The target is a FadR family transcriptional regulator from Bacillales.

Target sequence: MENLKLKRRSLVDDVVNLFLKDVEIGLYTYGEKLPSQKELATRYNVSLIVIREALTKLSAVGMISFHQGKGTYLKKSDQGTSVSPDFSSLIFHNISNLLEIVEARQIVERETSSLAAKRRTNQNILEIEKAIDEMKKSLNDYENFAKWDVEFHIAIAKASNNQVLQKIIMLLIDSYRAEVSKFFKIPGIIEKVLKEHESIYHHILNGNSSEASFIMRTHFELPEKVFSVKIAESEN

Starting minibinder sequence: SKTKEEAKKEFLAKINKKWKEIEKLMKELRKKGGNSEKLKKDIEAIQEKIAEDALKYLDEAGDRELVNETFVKLVAIFIEIN

Computed backbone of the complex, before any changes:
Amino acid sequence: MENLKLKRRSLVDDVVNLFLKDVEIGLYTYGEKLPSQKELATRYNVSLIVIREALTKLSAVGMISFHQGKGTYLKKSDQGTSVSPDFSSLIFHNISNLLEIVEARQIVERETSSLAAKRRTNQNILEIEKAIDEMKKSLNDYENFAKWDVEFHIAIAKASNNQVLQKIIMLLIDSYRAEVSKFFKIPGIIEKVLKEHESIYHHILNGNSSEASFIMRTHFELPEKVFSVKIAESEN
Amino acid sequence: SKTKEEAKKEFLAKINKKWKEIEKLMKELRKKGGNSEKLKKDIEAIQEKIAEDALKYLDEAGDRELVNETFVKLVAIFIEIN
């Protein structure tokens, strides 16, 4: 049972990578309708379940869009299709390496927090505030809290005024959304994270770039410790 | 008024009692093969109180390292029972 589940997840990642290569060679045209899920299942020689999961991941990173009654389209976007195939392949291939994802987020996000404190606009501040307000409303709803936790980090990345860093952070976060949601089920974690987010917001609002960076860095210390323990246990 | 060392001693005293309660309940849960939603809920309720104590201690003393270590243990327990 667990072996079948692990094999399916690996096939999902393989399909995502094959699809990205097919986009690169021009098999699918930007802005146009993709083949049906059944046709894609045949093309990649996998089940419909695997295709549905692969398409969900591709939608999460902005590569495709679902249009009710019209089908699935390869997205036309100023930014959604500019992620390098090599970078995307690295991220999806390393899904089982949650510690590396958390480490990458800590390194990038401490710097985008510093930049946000220097570069934020009034609109950026409103977006960060909205994410905090929605998290405060979600103390008993782990999935909704996780949604607005994601929005908080994305809003800060936008406030850095660096579109490349923003895309990198979005991709890193989207790769492990389910694991982030599970983290918030742990007693006390929601309250701890909200307290840390309010502190980061305060420093961004007041232009305290070094402090914003420091609090963001420490915000990742617990996830880093938790995932270090899991890696050590799996190597046993 | 209260020193950081006094706050640390008070915090540790509070949570050490609760850790012992969790250890007892964890032994009972393991005897049942992990099949008791009541025991899981009892353990989680104590975890919530430990988290509360840790966040109050963080406000009082700013000791992020000890608070993070406390939360790492809370996470490990949650993973084991779920």
């Amino acid at each position: 049972m667990e072996n079948l589940k692990l094999k399916r997840r690996s096939l999902v990642d393989d399909v995502v990578n094959l699809f990205l290569k097919d986009v690169e060679i021009g098999l699918y045209t930007y802005g146009e309708k993709l083949p049906s899920q059944k046709e894609l299942a045949t093309r990649y020689n996998v089940s419909l379940i695997v295709i549905r999961e692969a398409l969900t991941k591709l939608s999460a990173v902005g590569m495709i869009s679902f249009h009710q009654g019209k089908g699935t389209y390869l997205k036309k976007s100023d930014q959604g299709t500019s992620v390098s195939p090599d970078f995307s392949s690295l991220i999806f291939h390393n899904i089982s390496n949650l510690l590396e994802i958390v480490e990458a987020r800590q390194i990038v996000e401490r710097e985008t927090s510093s930049l946000a404190a220097k570069r934020r606009t009034n609109q950026n501040i409103l977006e960060i505030e909205k994410a905090i307000d929605e998290m405060k409303k979600s103390l008993n709803d782990y999935e909704n809290f996780a949604k607005w936790d994601v929005e908080f980090h994305i809003a800060i990345a936008k406030a850095s005024n660096n579109q490349v860093l923003q895309k990198i952070i979005m991709l890193l976060i989207d790769s492990y959304r389910a694991e982030v949601s599970k983290f918030f089920k742990i007693p006390g974690i929601i309250e701890k994270v909200l307290k840390e987010h309010e502190s980061i917001y305060h420093h961004i609002l007041n232009g305290n770039s070094s402090e914003a960076s420091f609090i963001m860095r420490t915000h990742f210390e617990l996830p880093e410790k938790v995932f270090s323990v899991k890696i050590a246990e799996s190597e046993n | 008024s209260k020193t950081k060392e006094e706050a640390k001693k008070e915090f540790l005293a509070k949570i050490n009692k609760k850790w012992k309660e969790i250890e007892k309940l964890m032994k009972e849960l393991r005897k049942k093969g992990g099949n008791s939603e009541k025991l899981k809920k009892d353990i989680e309720a104590i975890q919530e109180k430990i988290a509360e104590d840790a966040l109050k201690y963080l406000d009082e003393a700013g000791d992020r390292e000890l608070v993070n270590e406390t939360f790492v243990k809370l996470v490990a327990i949650f993973i084991e029972i779920n």

All the structures and binding outcomes here are computed predictions, not measurements.

We begin with two swaps in the binder's third helix, E69->D and L74->I. E69 only grazes the target's K225, and L74 just reaches the target's I186 and P187. Together the swaps are predicted to improve binding, and this design becomes our baseline, the best so far and the one we edit next. D69 forms a salt bridge with K225, while I74 rests against P187. Either the charge pair or the closer nonpolar fit could be responsible, and we cannot separate them.

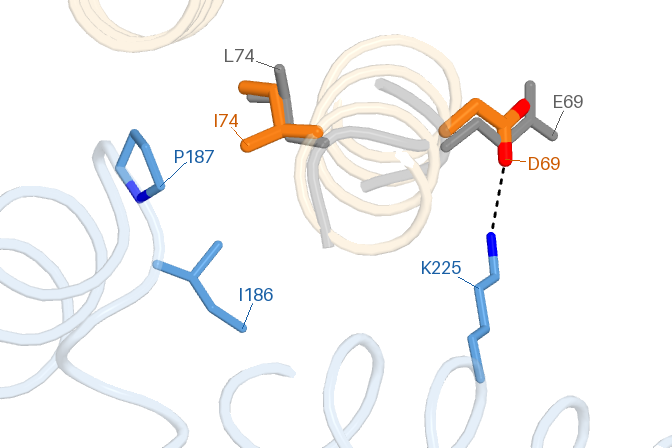
The binder's L74->I and E69->D swaps, with old side chains in gray, new ones in orange and target residues I186, P187 and K225 in blue. Only one of the repeated predictions is pictured each time, with dashes for its possible hydrogen bonds; a bond that most other predictions lack is treated as absent in the text.

The next step is R64->H, at a binder arginine lying against the target's F214 and T218. Predicted affinity is essentially unchanged, so the baseline keeps R64. Histidine touches the same two residues, and the binder's N68 gains a hydrogen bond to the target's K192. This patch apparently does not depend on arginine's length or full positive charge.

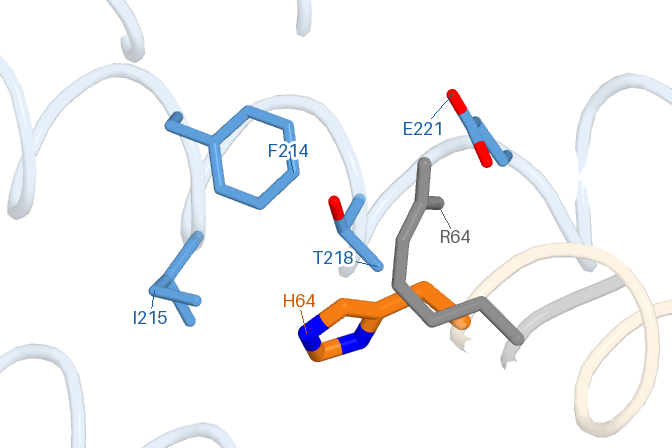
R64->H beside the target's F214, I215, T218 and E221.

Now take I79->F, in the binder's third helix, where isoleucine has no lasting contact with the target. Predicted affinity is higher, and F79 joins the baseline. The ring reaches I186, in a loop of the target. A larger hydrophobic side chain probably spans a gap that isoleucine leaves open, shielding more nonpolar surface from water.

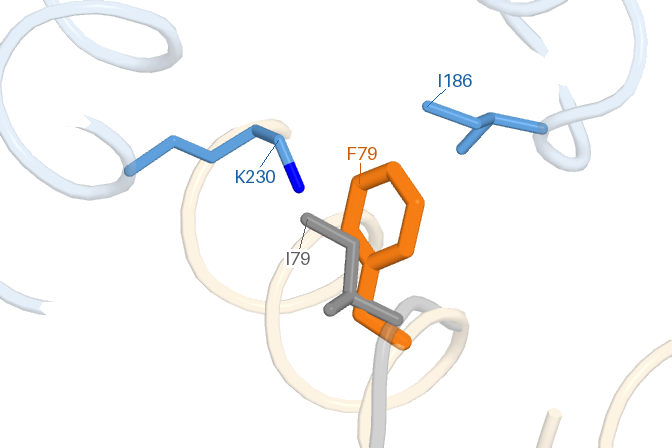
I79->F with the target's I186 and K230.

On the binder's second helix we try E48->V. The glutamate leans on the target's P187 and hydrogen bonds to the backbone of G188, though it also sits near the target's similarly charged E191. The variant is inferior by the score and is set aside. Valine scarcely reaches P187, and the binder's F71 loses contact with the target's I189. Any relief from charge repulsion seems outweighed by the short side chain's poor hold on the loop.

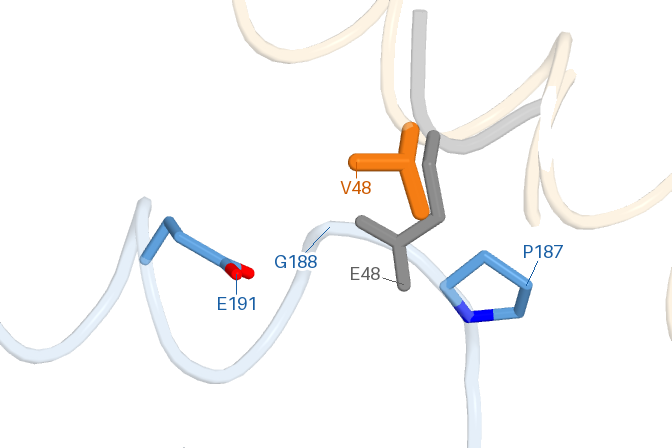
E48->V near the target's P187, G188 and E191.

F71->I changes a third-helix binder residue that touches the target's G188, I189, K192 and L222. This swap is predicted to impair binding severely, and F71 stays. Isoleucine keeps K192 and L222 but lets go of G188 and I189. Among other shifts, the binder's N68 loses its hydrogen bond to the target's E221. The broad ring likely ties the target's loop and neighboring helices into one contact surface, which isoleucine is too small to cover.

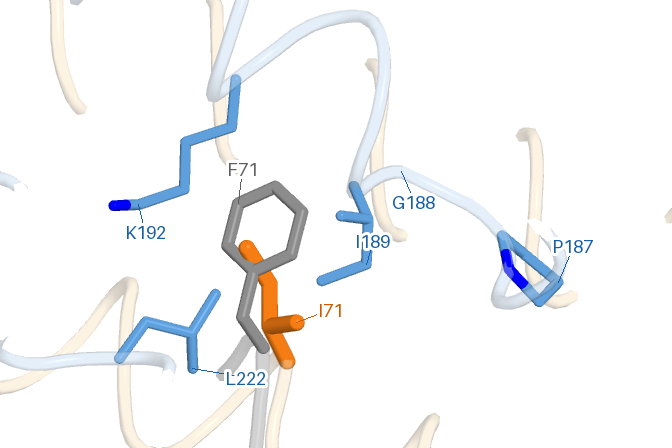
F71->I among the target's P187, G188, I189, K192 and L222.

One helical turn along the binder comes V75->M, where valine contacts the target's I186 and V226. The two designs are about level by the score, so the baseline stands. Methionine retains both partners and extends to the target's F183, while the binder's E44 slips off the target's P187. Notice that reaching an additional residue need not raise predicted affinity.

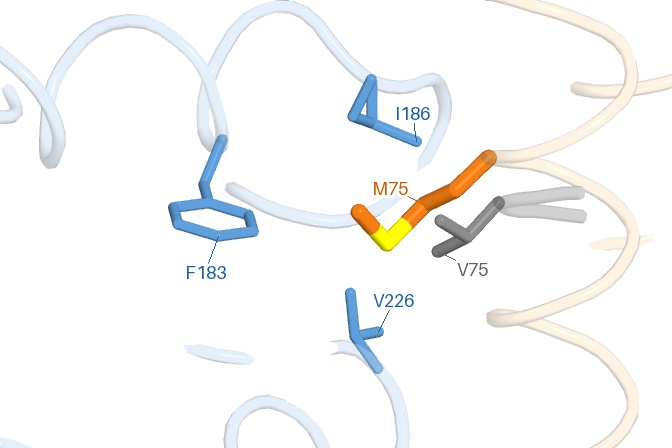
V75->M with the target's F183, I186 and V226.

Consider F78->I. This binder phenylalanine lies across the target's K185, I186 and P187. Predicted affinity is far lower, and the swap is dropped. Isoleucine only brushes P187. The binder's E44 and Q47 also leave that proline, and its F79 moves from I186 toward the target's V229 and K230. The spread of these changes suggests that the ring at 78 helps seat its neighbors on the loop.

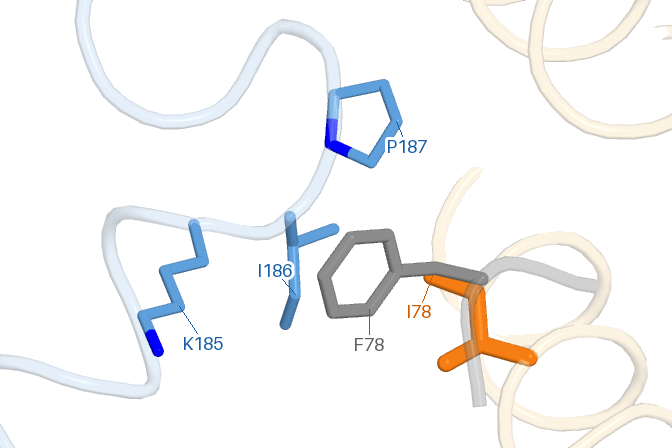
F78->I beside the target's K185, I186 and P187.

This step pairs L55->K with F79->H. The binder's L55, in its second helix, nestles against the target's E191, K192 and K195, while F79 meets the target's I186. The pair is predicted to impair binding, so neither is kept. K55 makes only glancing contact with E191 and K195, as H79 does with I186. Charged side chains have hydrocarbon stems, which may be why leucine suits this site, but the loss could come from either swap.

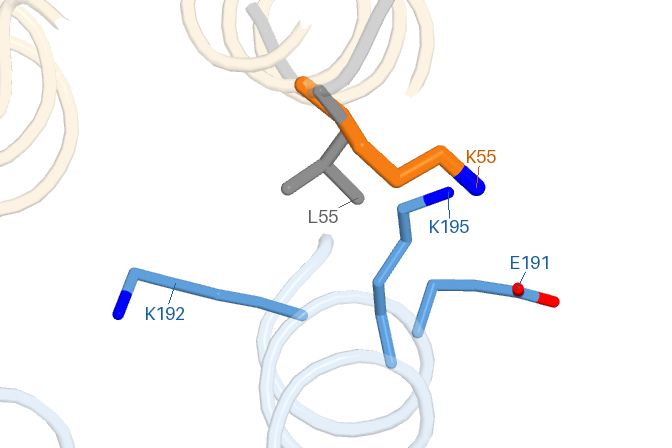
L55->K with the target's E191, K192 and K195.

We return to binder position 78 with F78->Q, again replacing the ring that covers the target's K185, I186 and P187. The result is inferior to the baseline by the score, and F78 remains. Glutamine holds on to I186 and P187 but misses K185. Its flexible, polar side chain is probably a poor substitute for a flat hydrophobic face.

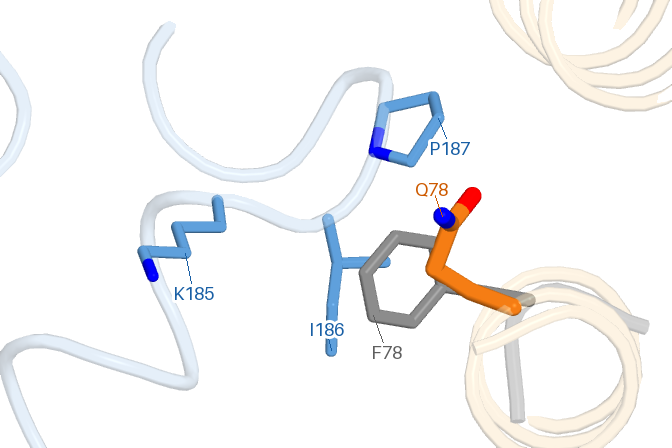
F78->Q alongside the target's K185, I186 and P187.

In the binder's second helix, Q47->G replaces a glutamine that rests on the target's P187. Predicted affinity is lower, so we keep Q47. With no side chain, glycine hardly meets the proline, and the binder's R64 also parts from the target's F214. Lost packing is a plausible cause, as is glycine's tendency to loosen a helix.

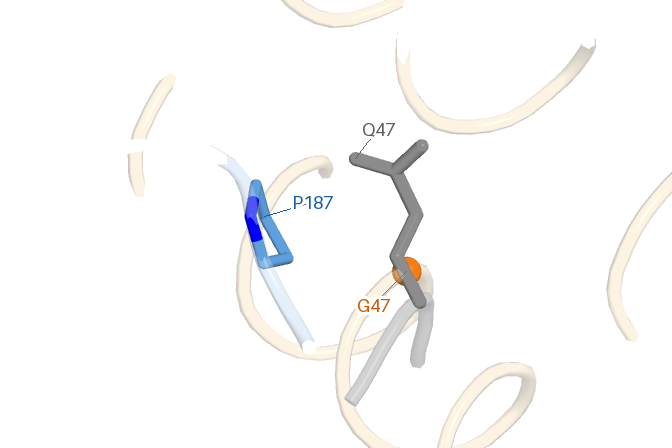
Q47->G next to the target's P187.

Next come L55->F and N68->L together. In the baseline, the binder's L55 touches the target's E191, K192 and K195, and its N68 hydrogen bonds to the target's E221. The combination is inferior by the score and is not carried forward. F55 keeps the same partners, and L68 lies against the target's E221, L222 and K225. The hydrogen bond is gone, however, as is the salt bridge from the binder's D59 to K195. Added nonpolar contact may not repay those polar losses, though neither swap is tested alone.

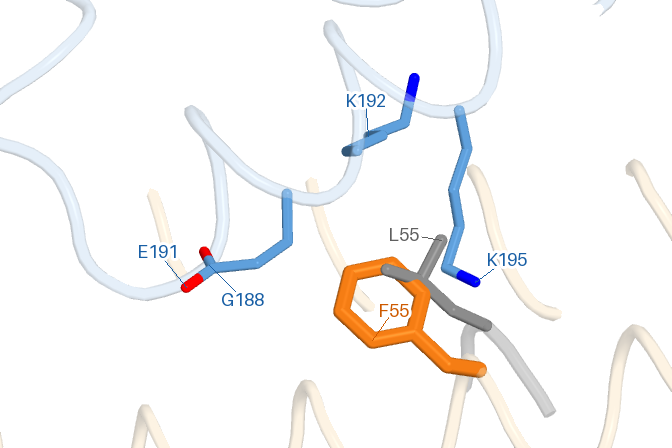
L55->F among the target's G188, E191, K192 and K195.

Another double step combines I74->Y and F79->L, at binder residues touching the target's P187 and I186, respectively. Predicted affinity is much lower, and the baseline is unchanged. The prediction cannot place this binder reliably, so we have no contacts to explain the result or to single out one swap.

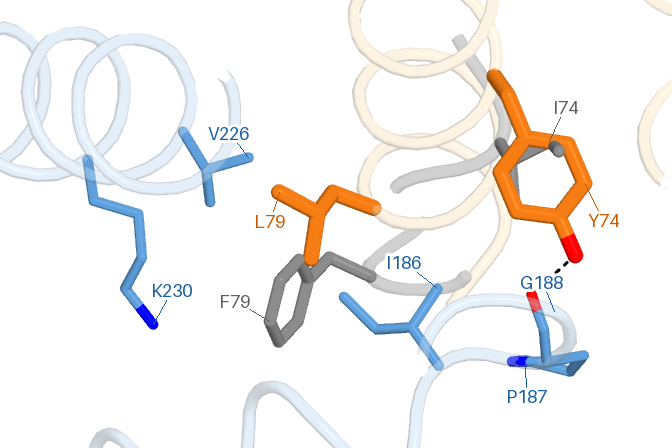
I74->Y and F79->L with the target's I186, P187, G188, V226 and K230.

With A51->T we alter an alanine in the binder's second helix that lightly touches the target's G188. The swap is predicted to impair binding, and alanine stays. Threonine makes fuller contact with G188, but the binder's Q47 and E48 both lose the target's P187. The extra bulk may hold this helix away from the loop, gaining local contact at its neighbors' expense.

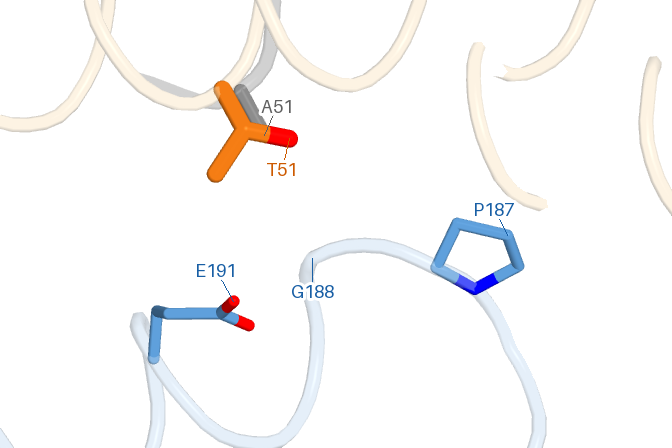
A51->T near the target's P187, G188 and E191.

F78->V revisits the binder ring that spans the target's K185, I186 and P187. Predicted affinity is lower than the baseline's, so the swap is discarded. Valine reaches only P187, and the binder's F79 comes away from I186. This again suggests a need for a broad side chain, although the contacts do not clearly explain why isoleucine fares worse than the smaller valine.

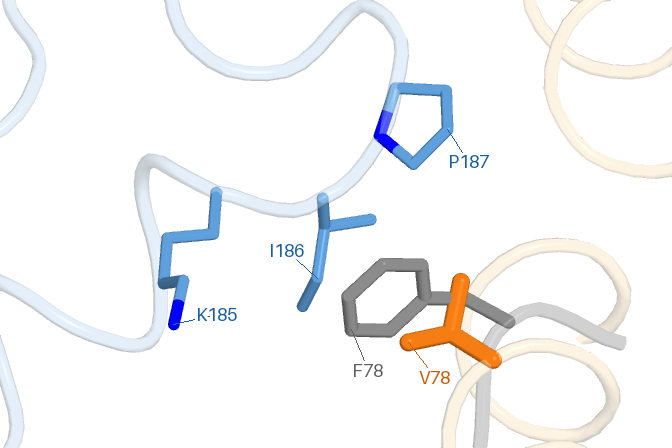
F78->V with the target's K185, I186 and P187.

Now we try E48->Y. Recall that this binder glutamate contacts the target's P187, bonds to the G188 backbone and lies near the negatively charged E191. The variant is superior by the score, and Y48 enters the baseline. Tyrosine gives up the hydrogen bond but stays against P187, with no like charge facing E191. Valine also removes the charge, so the likely difference is that an aromatic ring can do so while still covering the proline.

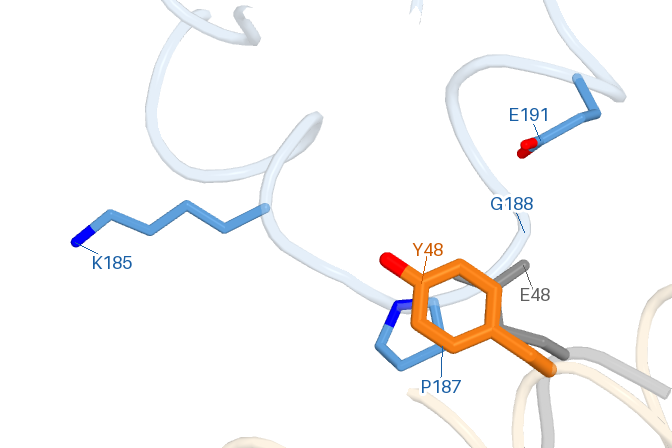
E48->Y beside the target's K185, P187, G188 and E191.

Next door on the binder, Q47->R exchanges the glutamine lying on the target's P187 for a longer, positively charged residue. This is predicted to impair binding greatly, and Q47 is retained. No dependable arrangement of the complex emerges. Arginine's size or charge may be unwelcome beside the loop, but there are no contacts to confirm that.

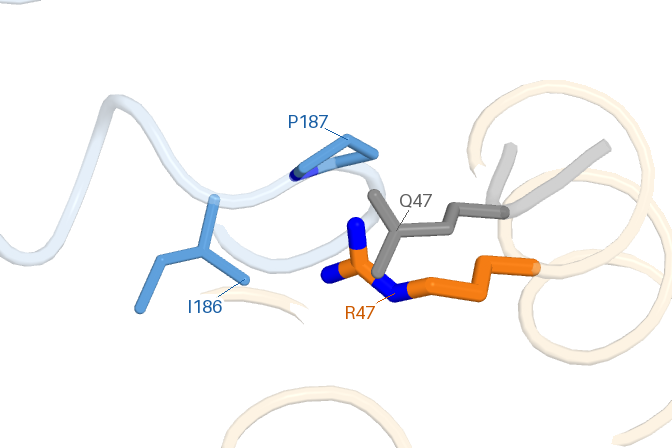
Q47->R with the target's I186 and P187.

V75->A shortens the binder side chain that meets the target's I186 and V226. Predicted affinity is higher, and A75 becomes part of the baseline. Alanine keeps both partners, and the binder's Y48 now also touches the target's G188, although its R64 comes near the target's similarly charged R217. Perhaps a smaller residue lets the surfaces settle together. Since methionine is tolerated here in an earlier baseline, simple crowding is unlikely to be the whole explanation.

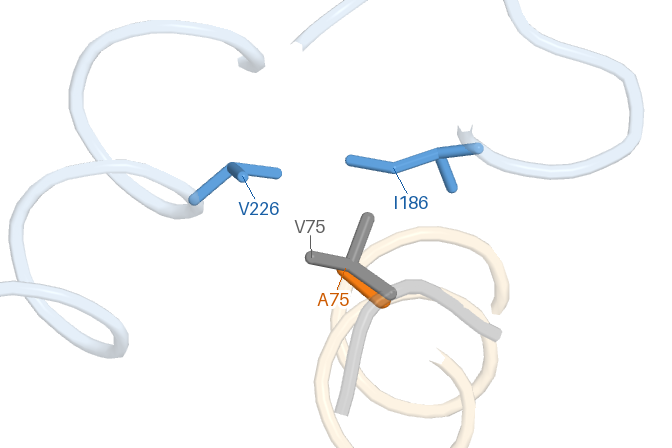
V75->A alongside the target's I186 and V226.

This design is the best of the series. It carries E48->Y, E69->D, L74->I, V75->A and I79->F, and its predicted affinity is far higher than that of the start.

Final minibinder sequence: SKTKEEAKKEFLAKINKKWKEIEKLMKELRKKGGNSEKLKKDIEAIQYKIAEDALKYLDEAGDRELVNDTFVKIAAIFFEIN

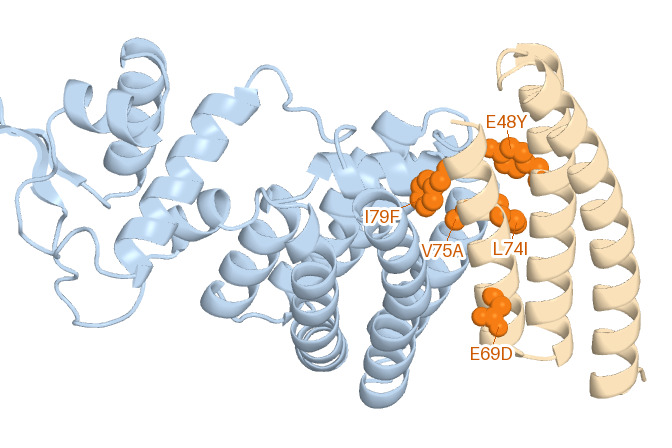
The whole final complex, with the target in pale blue, the binder in pale orange and the side chains that differ from the start as orange spheres.

So what does this target want? Above all, the predictions favor broad coverage of its stretch from K185 to I189, centered on the loop at P187. On the binder, that means phenylalanine at 71, bridging to the target's K192 and L222, and at 78, lying across the loop. It also means phenylalanine at 79, which ends up touching the target's I186, V226, V229 and K230, and tyrosine at 48. Around those rings, the favored binder has Q47 and I74 against the proline and small alanines at 51 and 75.

Along the target's helices, the favored design mixes nonpolar and polar contacts. The binder's L55 rests on the target's E191 and K192, and its N68 hydrogen bonds to the target's K192 and E221. Its acidic D59 and D69 pair with the target's K195 and K225. The evidence is less direct here, because positions 55, 68 and 69, like 74, change only in pairs, and 59 is never varied. Binder position 64 accepts either arginine or histidine.

The predictions argue against giving up the binder's rings at 71 and 78, and against glycine or arginine at 47, valine at 48 and threonine at 51. They also suggest judging each swap across the whole interface, since a side chain can gain a contact of its own while its neighbors lose their hold on the loop.